# Mutating an antibody Fv against a nucleotidyltransferase domain protein

The target is a bacterial nucleotidyltransferase domain-containing protein.

Target sequence (residues cited without a prefix): MRDIDPELLNEAVRRIVQAMEPEQILLFGSRVWGQPTADSDIDLLIALNDASNQPTYRRAREAYRSLRGLALPIEIVVRTRNELMRAAQNSHSFERQALEHGQRLHG

Starting Fv (heavy chain H:, light chain L:, each numbered sequentially): VH: QVQLVQSGAEVKKPGSSVKVSCKASGYTFRIHFIEWVRQAPGQGLEWMGIIDAFSGSPDYNQRFKGRVTITADESTSTAYMELSSLRSEDTAVYYCARLKYHGGLLTILWGQGTLVTVSS VL: DIVMTQTPLSLSVTPGQPASISCRSSQSLEDSNGFNLLHWYLQKPGQSPQLLIYEEPGKASGVPDRFSGSGSGTDFTLKISRVEAEDVGVYYCMQDLTGSITFGQGTKLEIK

Predicted complex (target, then binder):
């Protein structure tokens, strides 16, 4: 199966950092702990500071716009730091798995 | 390879409720938003709401004022839209949809639609 | 809610001729970054809607070059440079600037 082009992934991270100034970006999902295929999504968790006041479904908009033109199948999840930490208190939560086993790309 | 498959057509009486399902497939773990849109016969499209399947947090079109409930079940990769206190004007095709980026281009994946007929 | 007004509501076009559909919003659809949050959909007979133009003038994947979007603020236009038989259906503009997403009334395109 084809691996992620590291130059394209680094470019994606740089664009997201410039657009959103996140505290952290984690790679998670099948590309970290699964069996990815060439068509598998690249799953990114973006952690923002707690000043965000947008509905959850709008937070990823700026990230997706910054990624226009990149040939990567990126899927975005955005959380504030508090949301991430609160969810991670559950030992089986997805957020805890991402924090414990995710690959840090920024922050 | 991502698919959204909706439950079948339903015929309902006024005052009852309907629950339409939207099963997502083609991936192992879901971090997605599912939107719901309806279309009455001969009418335009009407946005109903959206859910973040990861948090379970929905947002609704205020025109439905508590008649709509959108939920997600991570274990079955299925989103649901329930509309209560049905009226004849709720007769419509109901669609689920999700946003997807692939190759740097935005696409939207739609379910096939579910006809709900509310008849007296 | 932001009101979206389409004109015309119905359009009959000879194959090979251009078509133009207007969408006007009750307030500016420009976000704080200068993007217009105006999108165009086509619903072909018996099908679910398909995205044509997103965040005008972005063109969705697989959409033929004969489709283009223009305009800004409150006034937007979808153009088809040469209408083909497969273009029949109802065209909708949609805004998602606010949490209350709204659609225009639709413009039915038919072949003359």
């Amino acid at each position: 199966m084809r691996d992620i082009d590291p130059e394209l992934l680094n470019e994606a991270v740089r664009r997201i950092v410039q657009a959103m100034e996140p505290e952290q970006i984690l790679l998670f999902g099948s590309r970290v702990w699964g069996q990815p295929t060439a068509d598998s999504d690249i799953d990114l968790l973006i952690a923002l500071n707690d000043a965000s006041n947008q509905p959850t479904y709008r937070r990823a908009r700026e990230a997706y716009r910054s990624l226009r033109g990149l040939a990567l199948p990126i899927e975005i999840v955005v959380r504030t730091r508090n949301e991430l930490m609160r969810a991670a208190q559950n030992s089986h939560s997805f957020e805890r798995q991402a924090l414990e086993h995710g690959q840090r790309l920024h922050g | 390879q991502v698919q959204l498959v909706q439950s079948g057509a339903e015929v309902k009486k006024p005052g009852s409720s309907v629950k339409v399902s939207c099963k997502a497939s083609g991936y192992t773990f879901r971090i997605h938003f599912i939107e719901w849109v309806r279309q009455a016969p001969g009418q335009g499209l009407e946005w109903m709401g959206i859910i973040d399947a990861f948090s379970g947090s929905p947002d609704y079109n205020q025109r439905f004022k508590g008649r709509v409930t959108i939920t997600a079940d991570e274990s079955t990769s299925t989103a649901y839209m329930e509309l209560s206190s049905l009226r004849s004007e709720d007769t419509a095709v109901y669609y689920c949809a999700r946003l997807k980026y692939h190759g740097g281009l935005l696409t939207i994946l739609w379910g096939q639609g579910t006809l709900v007929t509310v008849s007296s | 809610d932001i009101v979206m007004t389409q004109t015309p509501l119905s359009l009959s076009v000879t194959p090979g001729q251009p078509a133009s559909i207007s969408c006007r919003s009750s307030q500016s659809l420009e976000d704080s970054n200068g993007f217009n949050l105006l999108h165009w959909y086509l619903q072909k007979p018996g099908q679910s809607p398909q995205l044509l133009i997103y965040e005008e003038p972005g063109k969705a994947s697989g959409v033929p070059d004969r489709f283009s979007g223009s305009g800004s603020g409150t006034d937007f236009t979808l153009k088809i440079s040469r209408v083909e038989a497969e273009d029949v259906g109802v065209y909708y503009c949609m805004q998602d600037l606010t949490g209350s997403i709204t659609f225009g009334q639709g413009t039915k395109l038919e072949i003359k």

All structures and outcomes here are computed predictions, not measurements, and real binding may differ.

1. The first mutant combines H:I50F, H:Y101D and L:F35R, replacing side chains that rest against target residues Y57, Y64 and R65, respectively. It is predicted to be severely damaging, and the starting design remains the incumbent. No reliable pose emerges, so the cause is uncertain, but trading two aromatic rings for charges, one an arginine beside R65, is a plausible liability.

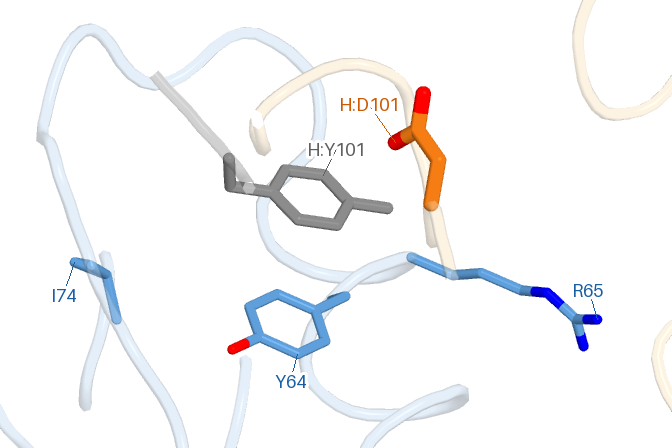
H:Y101D superimposed on the earlier pose near Y64, R65 and I74, with the old side chain gray, the new one orange and target residues blue. Here and below, any dashes link polar atoms that lie close in one sampled model; the text counts only contacts that most of the models share.

2. H:D52N alters the salt-bridge partner of R79, L:T98I a residue with a backbone hydrogen bond to R58, and L:I101L one that grazes R58. Predicted binding is essentially unchanged, and the mutations are not kept. H:N52 and L:I98 only brush T56 and R58, while L:L101 makes no lasting contact. Neither polar link seems indispensable in this setting.

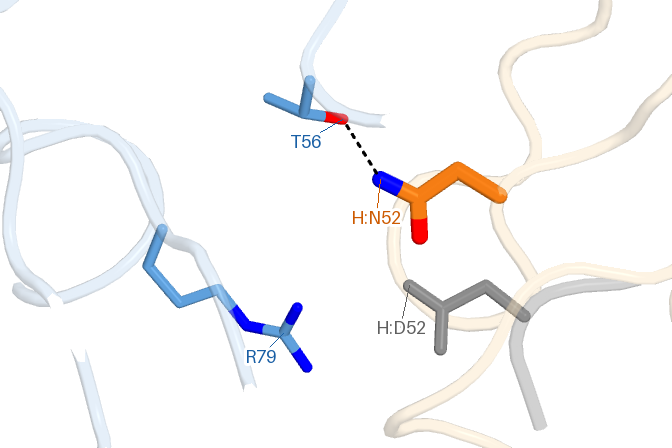
H:D52N beside T56 and R79.

3. H:D52E lengthens the acid paired with R79, H:Y101W enlarges the ring on Y64, and L:G99V replaces a glycine that skims Y57 and R58. The mutant outperforms in silico and becomes the incumbent. H:E52 keeps the salt bridge and adds a hydrogen bond to T56, H:W101 covers both R61 and Y64, and L:V99 touches R58 lightly. H:D59 also shifts its packing from Y57 to P55. Longer reach and a broader aromatic face may both help, though their shares cannot be separated.

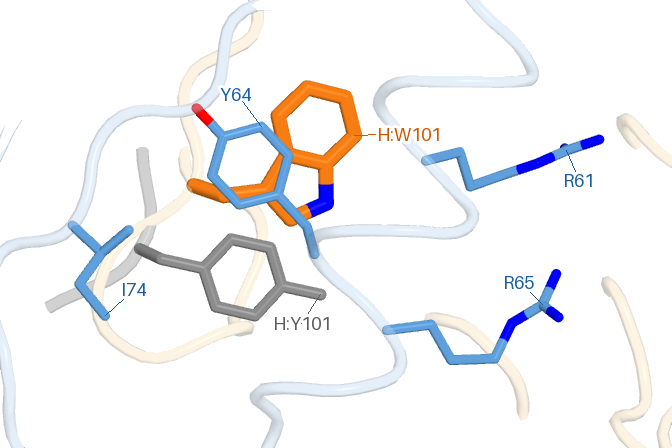
H:Y101W among R61, Y64, R65 and I74.

4. H:I31D and H:L105D place acids at a position now lacking stable contact and at one lying against R68. The pair is predicted to be tolerated, without displacing the incumbent. H:D31 meets the like-charged E75, H:D105 scarcely reaches R68, and H:K100 loses its salt bridge to D41. These apparent drawbacks cost little, suggesting that the contacts are peripheral.

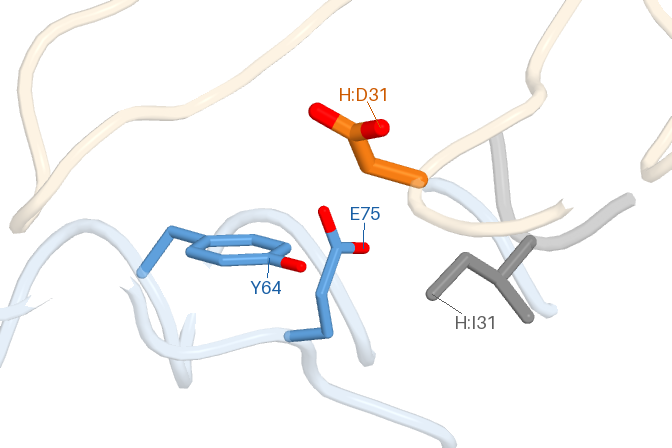
H:I31D near Y64 and E75, with the earlier binder overlaid on the new pose.

5. H:I50L and H:L105V reshape the aliphatic side chains touching Y57 and R68. Predicted binding is reduced, so both are dropped. H:L50 still meets Y57, whereas the shorter H:V105 lets go of R68. Since aspartate at H:105 weakened that contact harmlessly, altered branching at H:50 may matter more, but the contacts do not settle it.

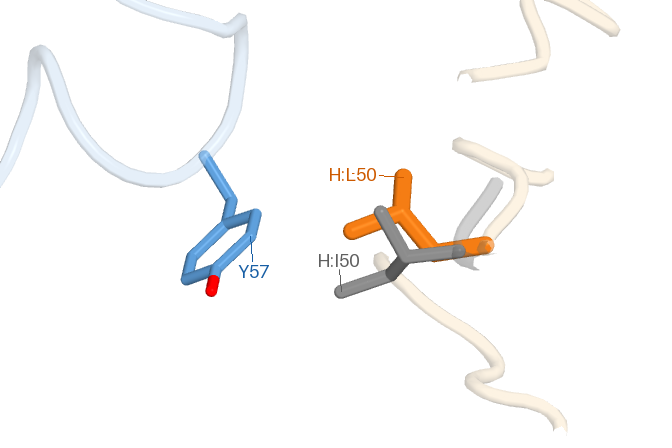
H:I50L beside Y57, with the earlier binder overlaid on the new pose.

6. H:I31D, at a position without a firm partner, is now joined by H:E52D, which shortens the acid bonded to T56 and R79. The predicted effect is strongly negative, and the incumbent stands. H:D52 holds T56 but loses R79, H:D31 finds no partner, and the bridge from H:K100 to D41 disappears. Each bridge was lost earlier without penalty, so the combination may be responsible; the size of the drop is unexplained.

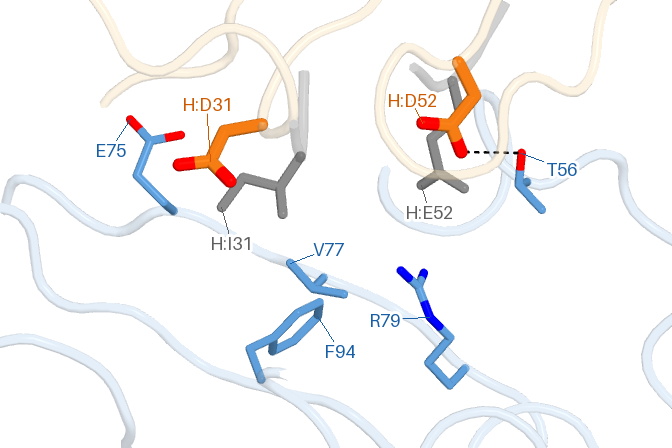
H:E52D and H:I31D with T56, E75, V77, R79 and F94.

7. H:I50L, against Y57, accompanies H:K100D, which reverses the charge paired with D41, and H:G103E, at a glycine whose backbone bonds to that of G69. This mutant underperforms in silico and is set aside. H:L50 retains Y57, but H:D100 lies near the acidic E75, and H:E103 merely skirts G69, L70 and A71. Repulsion and the lost bonds plausibly outweigh new links from H:E35 to Y57 and H:R98 to E75.

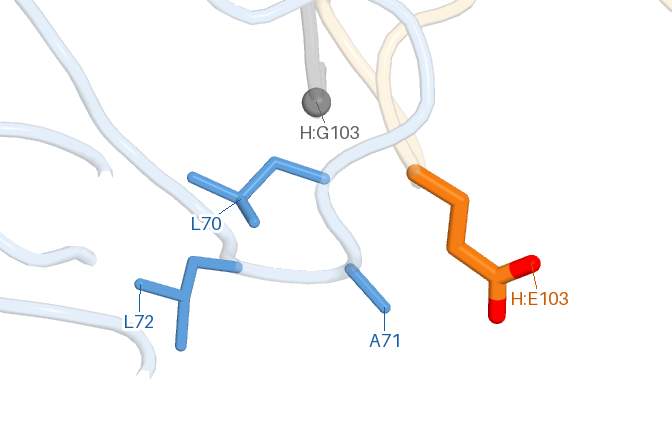
H:G103E alongside L70, A71 and L72.

8. H:F29S removes a ring with no persistent target contact, and L:F35Y adds a hydroxyl to the ring on R65. Together they are predicted to stabilize the complex, and both are carried forward. H:S29 remains unengaged, L:Y35 stays on R65, and H:H102 gains contact with L72. The mutated residues' own contacts do not explain the gain, which may reflect a subtle reseating of the loops.

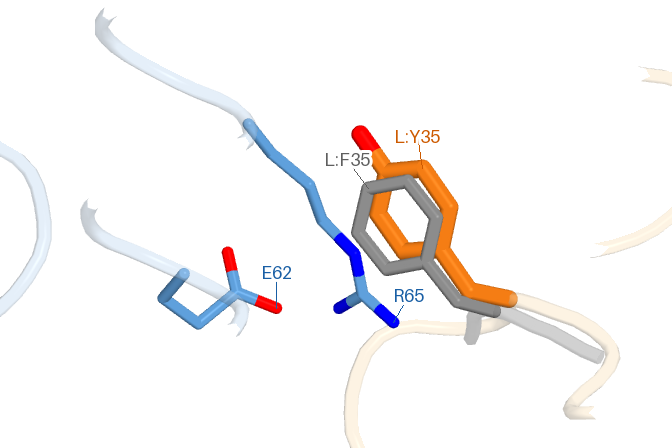
L:F35Y near E62 and R65, with the earlier binder overlaid on the new pose.

9. H:L99I changes a residue that grazes E75, while L:D96Y removes an acid with a salt bridge to R61 and backbone hydrogen bonds to R58 and R61. The predicted effect is negative, and neither is retained. H:I99 is out of contact, and L:Y96 simply leans on R61. H:K100 gains a bridge to E75, but H:H32 and H:W101 lose their hydrogen bonds to it. A ring is probably a poor substitute for a carboxylate among these arginines.

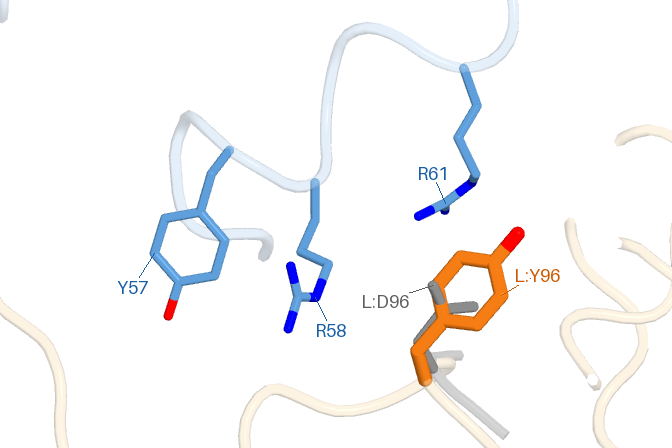
L:D96Y with Y57, R58 and R61.

10. H:E52I removes the acid facing R79, H:W101M replaces a residue that lies on Y64 and makes a backbone hydrogen bond to E75, and H:G103A modifies a glycine now bonded to the L72 backbone. Predicted binding is sharply reduced, leaving the incumbent in place. The mutant cannot be placed with confidence. Losing a charge pair, an aromatic surface and glycine flexibility at once may be too much.

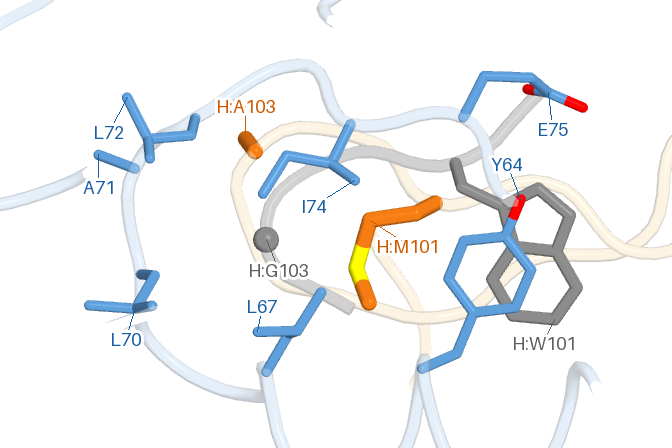
H:W101M and H:G103A amid Y64, L67, L72, I74 and E75.

11. H:I50T alters a contact with Y57, L:N33D a hydrogen-bond partner of E62, and L:Y54F a framework residue at the edge of R68. The predicted effect is neutral, and the incumbent is kept. H:T50 rests on T56, L:F54 still brushes R68, and H:W101 and L:D96 take up Y57. L:D33 bridges to R65 but sits beside E62, so attraction and repulsion may cancel.

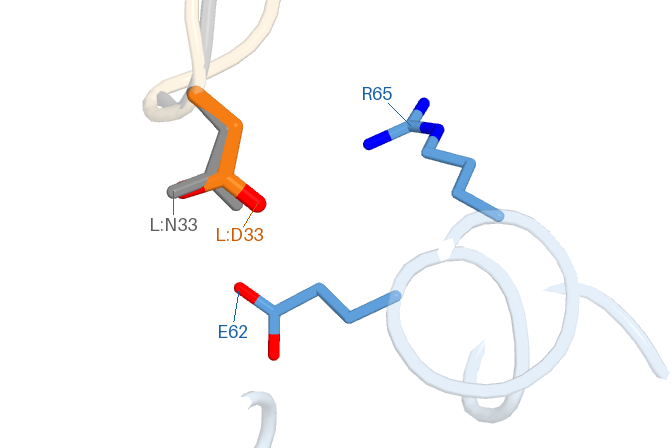
L:N33D beside E62 and R65.

12. H:R98P and H:L99F change the base of CDR-H3, where the old residues make only glancing contact with D41 and E75. They are predicted to destabilize the complex and are discarded. Neither new residue engages the target, and the links from H:H32 to E75, H:H102 to L72 and H:G104 to R68 vanish. These positions probably act indirectly, by shaping the loop.

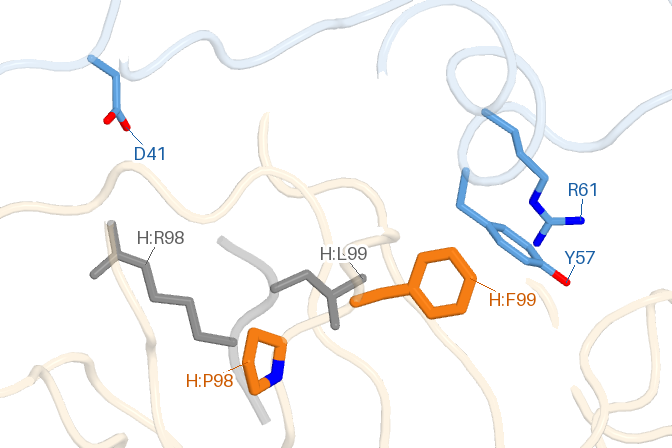
H:R98P and H:L99F with D41, Y57 and R61.

13. H:E52D shortens the partner of R79, while H:L105I and L:Y54A replace residues touching R68 firmly and faintly, respectively. The mutant performs on a par with the incumbent in silico and is not adopted. H:I105 and L:A54 both leave R68, so those contacts appear expendable. H:D52 bonds to T56 and R79 here, indicating that aspartate alone cannot account for mutant 6. A new bridge from H:K100 to E75 may offset lost links to E75 and D43.

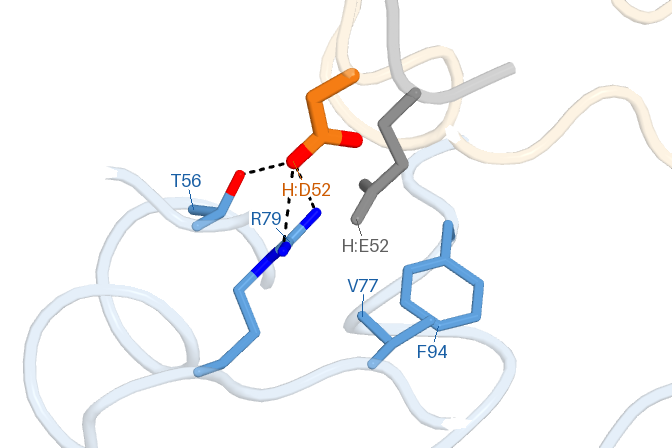
H:E52D near T56, V77, R79 and F94.

14. H:W101K replaces the tryptophan contacting Y64 and E75, and L:D96E extends the acid engaged with R58 and R61. The combination is predicted to be damaging and is rejected. H:K101 still lies on Y64 and L:E96 still bridges to R61, but their respective backbone hydrogen bonds to E75 and R61 are gone, as are CDR-H3 contacts with L72 and R68. Both sites may depend on shape, although neither mutation is tested alone.

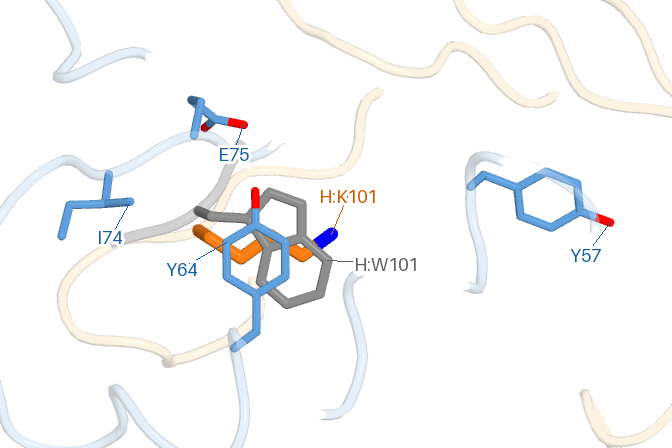
H:W101K among Y57, Y64, I74 and E75.

15. H:L99I, at the fringe of E75, comes with H:H102V, which removes a ring lying on L72 and P73, and L:N33K, at the hydrogen bond to E62. The mutant underperforms in silico, so the incumbent continues. L:K33 forms a salt bridge with E62, but neither new heavy-chain residue holds the target, and H:G103 loses its backbone bond to L72. Loosening the CDR-H3 tip likely costs more than the charge pair returns.

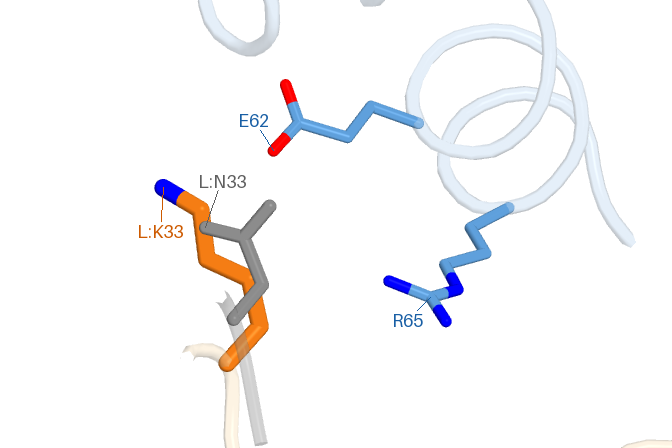
L:N33K beside E62 and R65.

16. H:F54S removes a ring nestled against F28, V77 and F94, H:S57E changes an unengaged serine, and L:V99N replaces a valine with a backbone hydrogen bond to R58. Predicted binding is improved, making this the incumbent. The pose shifts: H:S54 hydrogen-bonds to R79 while touching F94, H:E57 rests on T56, and L:N99 hydrogen-bonds to R58. H:S29 now bonds to E75, and H:I31 settles on E75 and V77. The new arrangement seems to more than repay the lost hydrophobic contact and the broken bridges to D41 and D43.

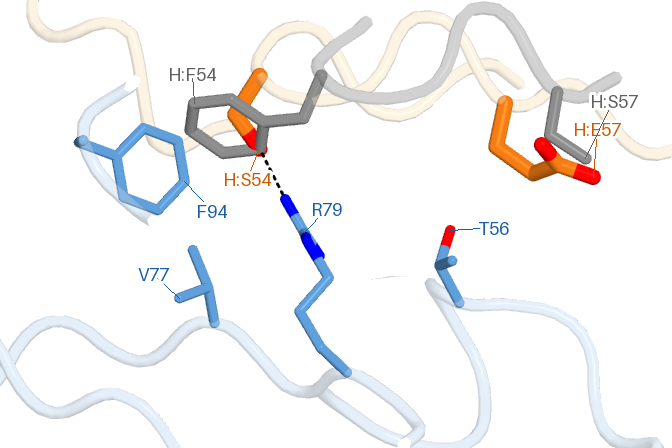
H:F54S and H:S57E near T56, V77, R79 and F94, with the earlier binder overlaid on the new pose.

17. H:G103M adds a side chain to the glycine now paired with the I74 backbone, and L:L97V trims a residue that skims R58. Both are predicted to be tolerated in combination, and the incumbent stays. L:V97 remains marginal, while H:M103 gives up the backbone bond and spreads over A71, L72 and P73. Nonpolar contact apparently compensates for the bond.

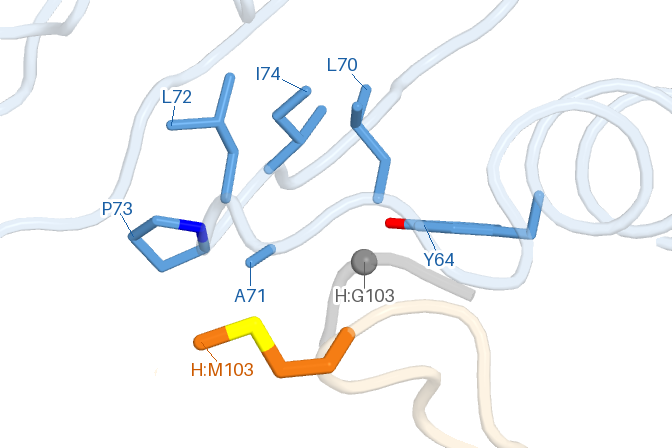
H:G103M alongside A71, L72, P73 and I74.

18. H:S29I replaces the serine bonded to E75, H:F33I the ring covering T56, Y57 and A60, and L:E55L the acid bridging R61, R65 and R68. The mutant is predicted to destabilize the complex greatly and is not kept. H:I29 and L:L55 disengage, H:I33 retains only Y57, and contacts from H:D59, H:W101 and H:G103 are lost too. Removing the counter-charge to the arginine cluster is a likely cause, though the other mutations may contribute.

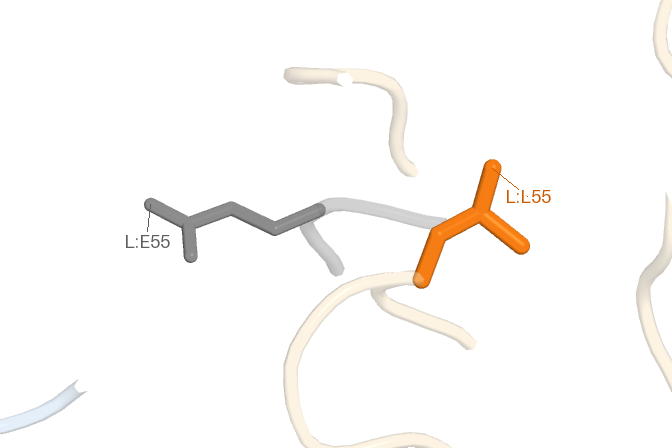
The site of L:E55L, with the earlier binder overlaid on the new pose.

The best design is mutant 16, which carries H:F29S, H:D52E, H:F54S, H:S57E, H:Y101W, L:F35Y and L:G99N. It far outperforms the starting Fv in silico, and its interface is modelled with confidence.

Final sequence: VH: QVQLVQSGAEVKKPGSSVKVSCKASGYTSRIHFIEWVRQAPGQGLEWMGIIEASSGEPDYNQRFKGRVTITADESTSTAYMELSSLRSEDTAVYYCARLKWHGGLLTILWGQGTLVTVSS VL: DIVMTQTPLSLSVTPGQPASISCRSSQSLEDSNGYNLLHWYLQKPGQSPQLLIYEEPGKASGVPDRFSGSGSGTDFTLKISRVEAEDVGVYYCMQDLTNSITFGQGTKLEIK

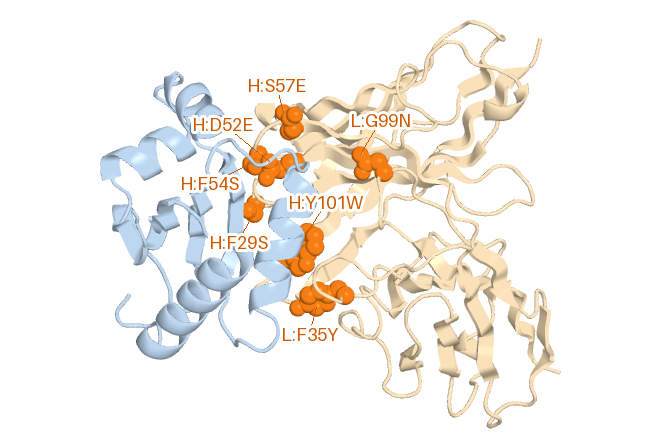
The final complex, with the target pale blue, the binder pale orange and side chains that differ from the start as orange spheres.

Against this target, the predictions favor an acidic light chain facing the arginine-rich helix: L:E55 among R61, R65 and R68, L:D96 at R61 and L:D31 at R65, with hydrogen bonds from L:T98 and L:N99 to R58. They favor aromatic rings along the same helix, with H:F33 on Y57, H:W101 on R61 and Y64, and L:Y35 on R65. Near R79, the preferred combination is an acid at H:52 and a small polar residue at H:54. Along P73 to E75, it is lysine at H:100, histidine at H:102, glycine or methionine at H:103, and serine at H:29.

H:105 and L:54 appear more forgiving. The changes to avoid, each judged alongside other mutations, are removing the acids at L:55 and L:96, replacing the rings on the helix with nonaromatic residues, reversing the charge at H:100, placing leucine or phenylalanine at H:50, and disturbing H:R98 and H:L99 at the base of CDR-H3.